Mutational analysis of a minibinder against a DUF1905 domain-containing protein

The target was a DUF1905 domain-containing protein from Propionibacteriales, or possibly one domain of it.

Target sequence: MRLRLELEATGANTAGFRIPDEVVGQLGGGRRPKVVVTVGSYTWRSSIANMGGEFWLGVSQANRASAGVAAGETLDLDVELDTAERTVEVPDDLAAELDRDPGARRAWSSWSFTRQKEAARLLTEAKKPETRARRLERVLAELAT

Starting binder sequence: PNLKGYSKKQQRKILQALFIELLERWIKKNGPGKVDWWELFDDFELENKVDDLDDSLYFAMFNEYQARIAAA

This is the structural model for those sequences.
Amino acid sequence: MRLRLELEATGANTAGFRIPDEVVGQLGGGRRPKVVVTVGSYTWRSSIANMGGEFWLGVSQANRASAGVAAGETLDLDVELDTAERTVEVPDDLAAELDRDPGARRAWSSWSFTRQKEAARLLTEAKKPETRARRLERVLAELAT
Amino acid sequence: PNLKGYSKKQQRKILQALFIELLERWIKKNGPGKVDWWELFDDFELENKVDDLDDSLYFAMFNEYQARIAAA
Repeated sequence: MRLRLELEATGANTAGFRIPDEVVGQLGGGRRPKVVVTVGSYTWRSSIANMGGEFWLGVSQANRASAGVAAGETLDLDVELDTAERTVEVPDDLAAELDRDPGARRAWSSWSFTRQKEAARLLTEAKKPETRARRLERVLAELAT
Repeated sequence: PNLKGYSKKQQRKILQALFIELLERWIKKNGPGKVDWWELFDDFELENKVDDLDDSLYFAMFNEYQARIAAA
């Protein structure tokens, strides 16, 4: 959906677009829709939230910098539902094991986002190869159960 | 976290405590001026599988964010 809205300062660190209720309803993503937002040539993933009876599409400091925009500007934006599930980036060594074992792949896919993220973080945080190898074995053993 | 078996009231208290803990870590790591509500809440929501938080709890978390940013 194409909109022309003012980017408003919403606090000391925060800014966002106020999204009319009818537009949120037309998106069809429920009360906290996940969206893909484009301003100019910059596209990012975000969400819309109800704050004080109004819907807001917040724009982080990082995304404002990347889009080259500031609070007080009136901007053209494209907002569409984000239908893609957010996924954990799988470390290469774990990915290789999942590729070899369809059962492990199925088990991994059944884990929650948080469980997947914790497993990936344990692998990437390991500084020594032997520590990483032990952690990988533990993850694979959990997948086998 | 696993919230199964907790009452709605207990779930709200647990979620608010987890949010405050995350907020304080971000303030300590990045400084208060670099803690963006939208990034912080998105991370909290994804990490905790929360996508239907009621408005009163959402506002309580936002108010806590504003208070702690100002005090830091």

All structures and binding changes described here were computational predictions, and none was checked by experiment.

The first variant of the starting binder was W38->F + E39->Y + F62->I. In binder helix 2, W38 had rested against target T14, A49, M51, W56 and G58, and E39 had hydrogen-bonded to target S60. In helix 3, F62 had touched target M51. The variant scored far below the parent and had no reliable binding pose. A smaller ring at position 38 may have contributed, but the three effects could not be separated.

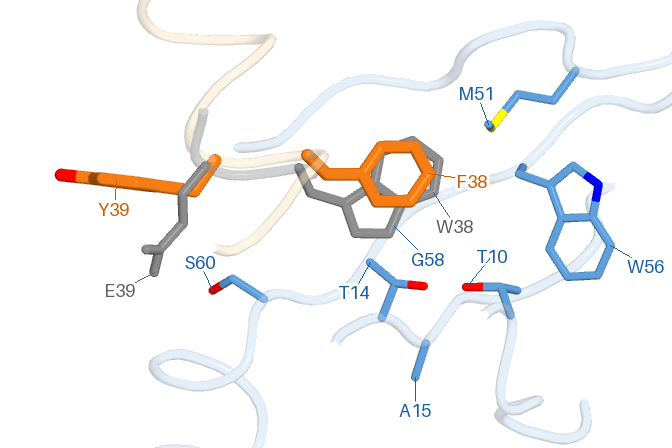
W38->F and E39->Y overlaid on the parent's pose near target M51, W56 and S60, with old side chains gray, new ones orange and target residues blue. Dashes in these pictures mark polar contacts in a single prediction; only those that persist from model to model count as bonds in the text.

F62->L alone replaced the helix 3 ring that lay against target M51. Predicted binding was reduced, and the binder could not be placed with confidence. Since leucine is also hydrophobic, the size or flat shape of the ring probably mattered.

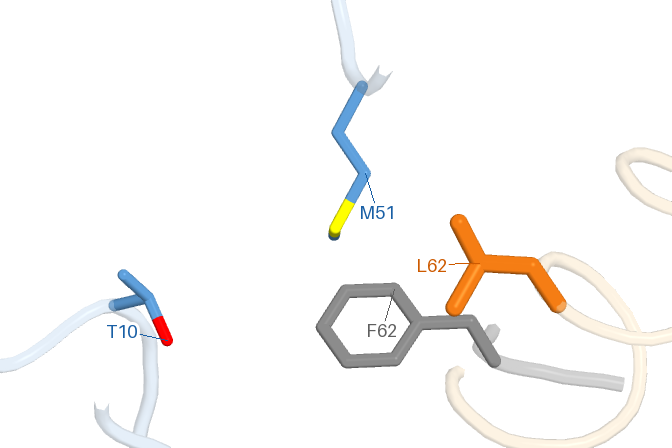
F62->L beside target T10 and M51.

Q66->H + I69->Y changed two helix 3 residues that grazed target T10 and N13, respectively. The variant was inferior by the score and lacked a dependable pose. The marginal original contacts did not explain the decline.

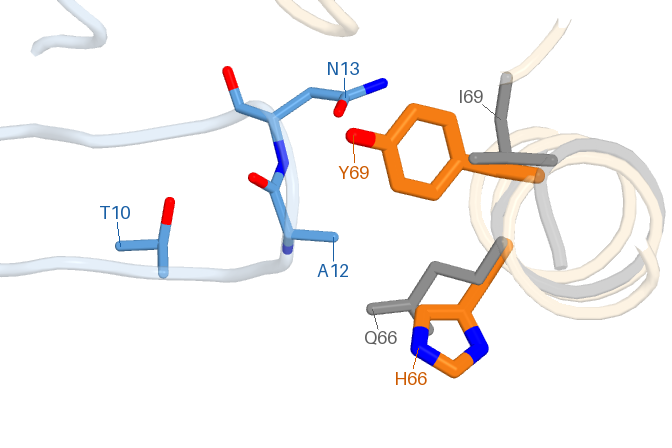
Q66->H and I69->Y overlaid on the parent's pose near target T10, A12 and N13.

L46->E + F62->L + Y65->Q combined the leucine at position 62 with mutations of helix 2 residue L46, which brushed target R86, and helix 3 residue Y65, which hydrogen-bonded to target N13. Predicted binding was greatly reduced, with no clear pose. The drop exceeded that of F62->L alone, suggesting an added cost from the charge at 46, the loss of the tyrosine, or both.

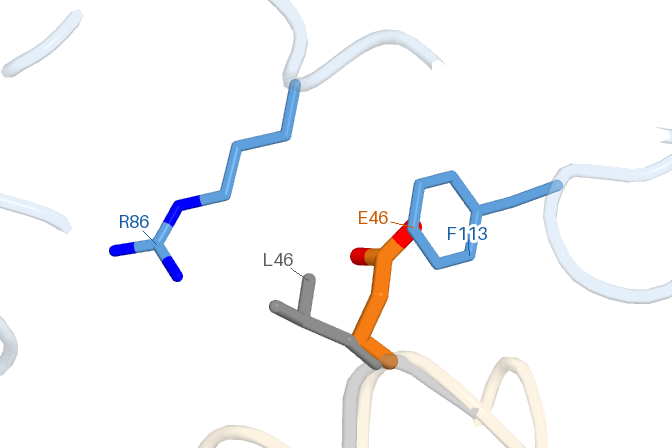
L46->E overlaid on the parent's pose near target R86 and F113.

D42->P altered a helix 2 residue that had no persistent target contact. It scored far below the parent, and its placement was uncertain. Proline lacks the backbone hydrogen-bond donor needed within a helix, so it probably distorted the segment carrying binder W38 and E39.

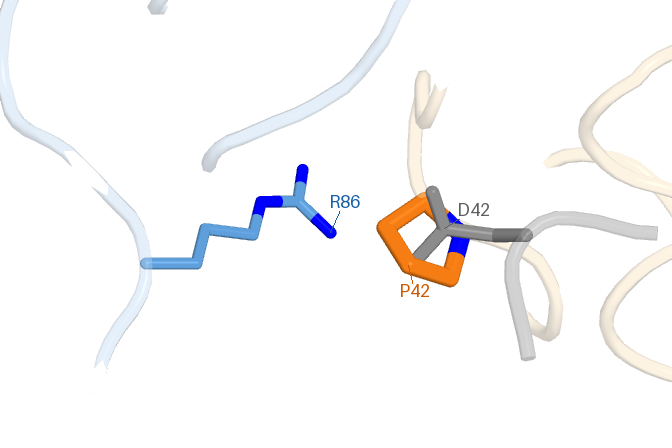
D42->P overlaid on the parent's pose near target R86.

W38->D + L46->Y + L53->Q replaced the tryptophan lying on target M51 and W56, the leucine near target R86, and a loop residue whose backbone hydrogen-bonded to target R32. Predicted binding was reduced, and no trustworthy pose emerged. A small, charged aspartate would be expected to suit the tryptophan's largely nonpolar site poorly, although its effect was not isolated.

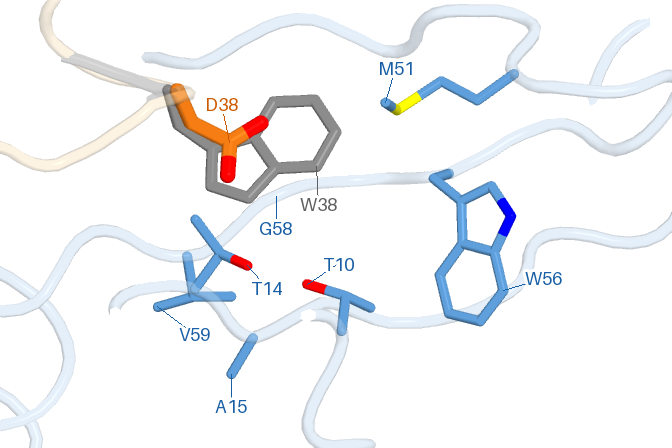
W38->D overlaid on the parent's pose near target T14, M51, W56 and G58.

D42->Y + E47->L + Y65->H removed two helix 2 carboxylates without stable target partners, along with the tyrosine bonded to target N13. This variant scored below the parent. Its binding geometry was too uncertain to reveal a cause.

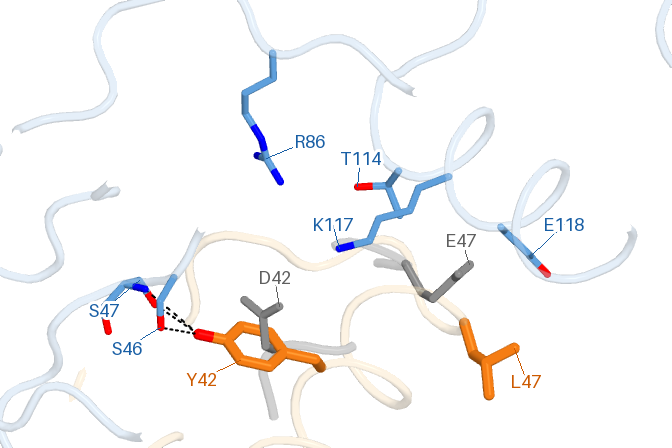
D42->Y and E47->L with target S47, R86, T114 and K117.

Y58->V + F59->A + F62->Y changed three helix 3 rings that contacted target M51, with Y58 also reaching target A49. Predicted binding was essentially unchanged, and the parent was retained. V58 only skimmed the target and A59 made no lasting contact, whereas Y62 stayed on target M51 and hydrogen-bonded to the backbone of target T10. Binder W37 gained contact with target T14 and M51, and binder F41 with target R32. These gains may have offset the two lost rings.

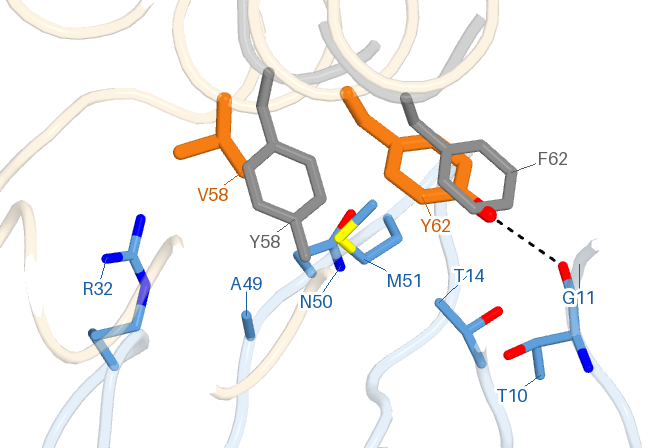
Y58->V and F62->Y with target T10, R32, A49 and M51.

E47->D + D55->P shortened a helix 2 glutamate with no steady partner and replaced a helix 3 aspartate that formed a salt bridge with target R31. The variant was superior by the score and became the parent. D47 hydrogen-bonded to the backbone of target F113 and T114 and to the T114 side chain, while P55 lay against target R32 and M51. Binder L22 and W37 gained contact with target T114 and M51, respectively, although binder Y58 left target A49 and binder K29 approached the like-charged target R121. Aspartate is well suited to capping exposed backbone amides at the start of a helix, where target F113 and T114 sat. This was a plausible source of the gain, but neither mutation was tested alone.

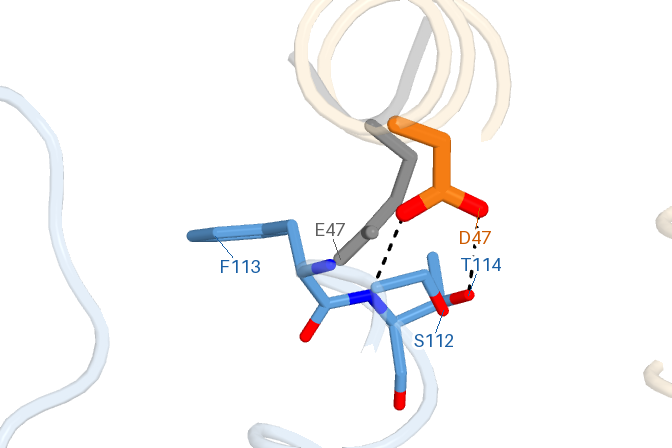
E47->D near target S112, F113 and T114, with the earlier binder overlaid on the new pose.

W26->M replaced a helix 1 tryptophan in marginal contact with target E118. Predicted binding was improved, and the mutation was carried forward. M26 settled against target E118, while binder P55 and F59 gained contact with target A49 and T14, respectively. The flexible methionine may have fitted alongside the glutamate more easily than the rigid indole.

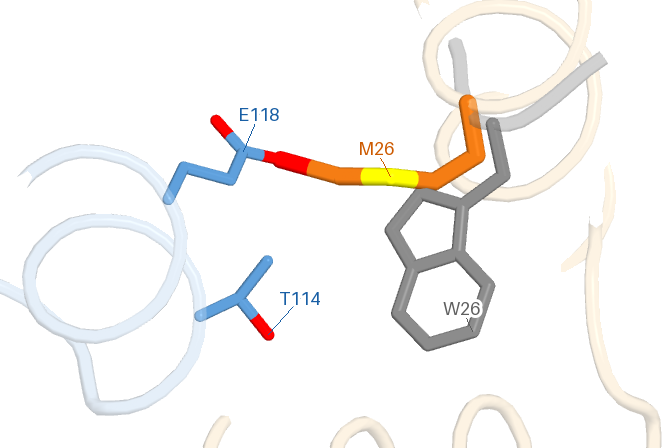
W26->M beside target T114 and E118.

R25->Y + L46->I + P55->A involved three binder helices. R25 in helix 1 had formed a salt bridge with target E118, L46 by now lay against target R86 and F113, and P55 touched target A49 and M51. The variant scored above the parent and replaced it. Y25 had no stable target contact, I46 kept both of the leucine's partners, and A55 kept only target M51. These contacts did not account for the improvement.

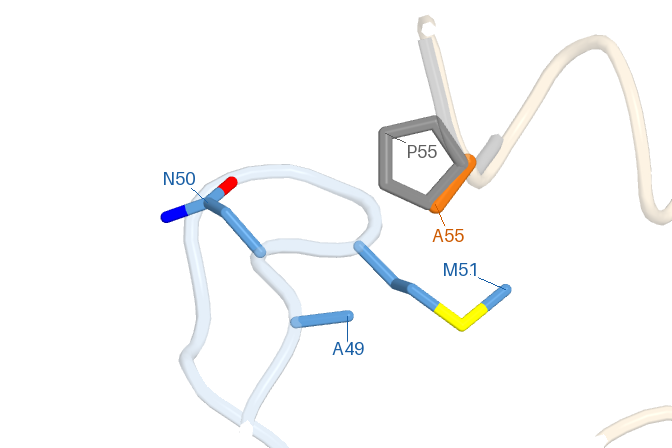
P55->A beside target A49, N50 and M51.

L22->Y + N30->Y placed two tyrosines in helix 1, where L22 had touched target T114 and N30 had hydrogen-bonded to target R121. The result was far inferior by the score. Y22 remained on target T114, but Y30 bonded to target E118, which also engaged binder Y25 and K29 and lost contact with binder M26. Hydrogen bonds from binder E39 to target S60 and from binder S56 to target G52 disappeared. The added bulk may have rearranged helix 1 contacts at the expense of others.

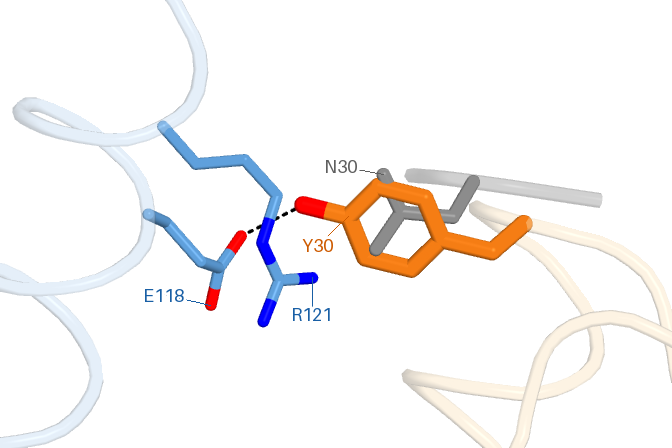
N30->Y with target E118 and R121.

D36->Q + W38->E changed a loop aspartate that touched target S60 and bonded to the backbone of target Q61, together with the tryptophan, which now bonded to the backbone of target A15 and covered target M51, W56 and G58. Predicted binding was sharply reduced, leaving no credible pose. This again suggested that an acid was a poor substitute for the indole, though D36->Q may have shared the cost.

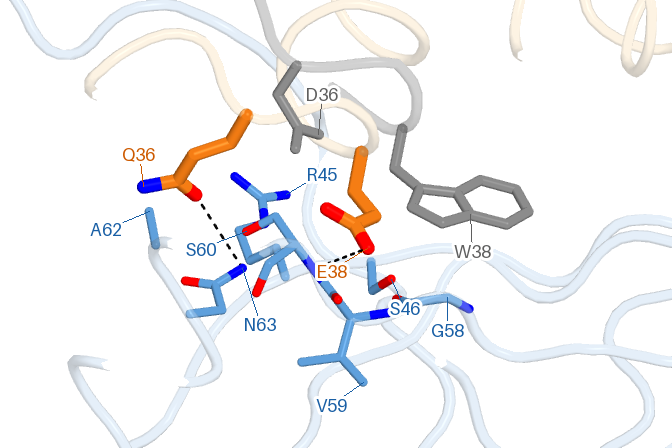
D36->Q and W38->E with target G58, V59 and S60.

F41->L removed a helix 2 ring that rested on target R32. It scored about level with the parent and was not kept. L41 only grazed that arginine, but binder D52 and Y58 gained contacts with it. Binder F62 reached target T14, while binder F59 lost target T14 and M51 and binder S56 lost its bond to target G52. The gains and losses apparently balanced.

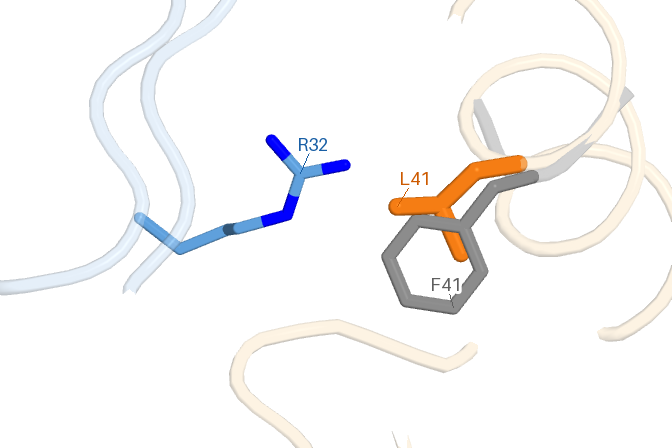
F41->L beside target R32.

D36->H + W38->I + D47->N altered three residues that hydrogen-bonded to the target backbone, the first at Q61, the second at A15 and the third at F113 and T114. The variant scored far below the parent, and the pose shifted. H36 touched target S60 without the Q61 bond, I38 met target S47 instead of the tryptophan's site, and N47 kept the aspartate's hydrogen bonds. Binder E39 lost a salt bridge to target K117, while binder D42 gained one to target R86. The pattern pointed more toward positions 36 and 38 than 47, without proving it.

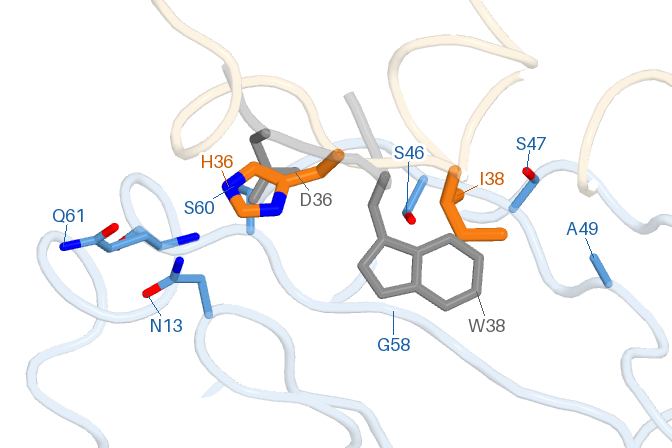
D36->H and W38->I with target S47, G58, S60 and Q61.

D47->E + D51->E + F59->L lengthened the aspartate bonded to target F113 and T114 and a loop aspartate that brushed target R32, and removed a ring lying on target T14 and M51. Predicted binding was greatly reduced, and no pose could be assigned reliably. Glutamate may have been too long to cap the target helix, consistent with its lack of steady contact in the starting binder, but the other mutations could also have contributed.

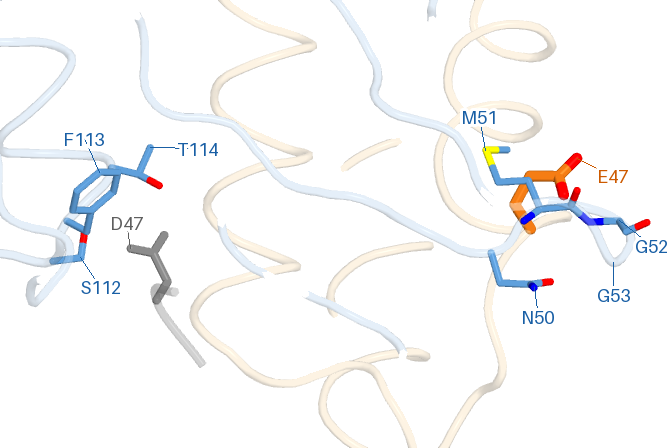
D47->E overlaid on the parent's pose near target S112, F113 and T114.

The best design carried R25->Y + W26->M + L46->I + E47->D + D55->A, with position 55 having passed through proline. It scored far above the starting binder, and its interface was predicted with confidence.

Final binder sequence: PNLKGYSKKQQRKILQALFIELLEYMIKKNGPGKVDWWELFDDFEIDNKVDDLDASLYFAMFNEYQARIAAA

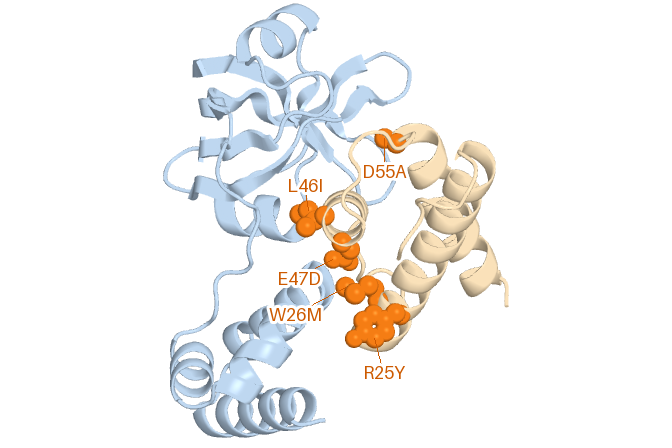
The final complex, with the target pale blue, the binder pale orange and side chains that differ from the start as orange spheres.

Overall, the predictions favored an interface centered on binder helix 2, with tryptophan at 38 against target M51, W56 and G58, a short hydrogen-bond acceptor such as aspartate at 47 against target F113 and T114, and an aliphatic residue at 46 against target R86 and F113. Evidence for these three came from combined mutations. Around them, binder D36 bonded to target Q61, binder E39 and D43 paired with target K117, and binder D42 and E45 paired with target R32. Single mutations favored methionine over tryptophan at 26 and, in the starting binder, phenylalanine over leucine at 62, whereas position 41 tolerated leucine. The predictions argued against proline at 42 and against combinations that replaced W38, put glutamate at 46 or 47, or placed tyrosines at both 22 and 30.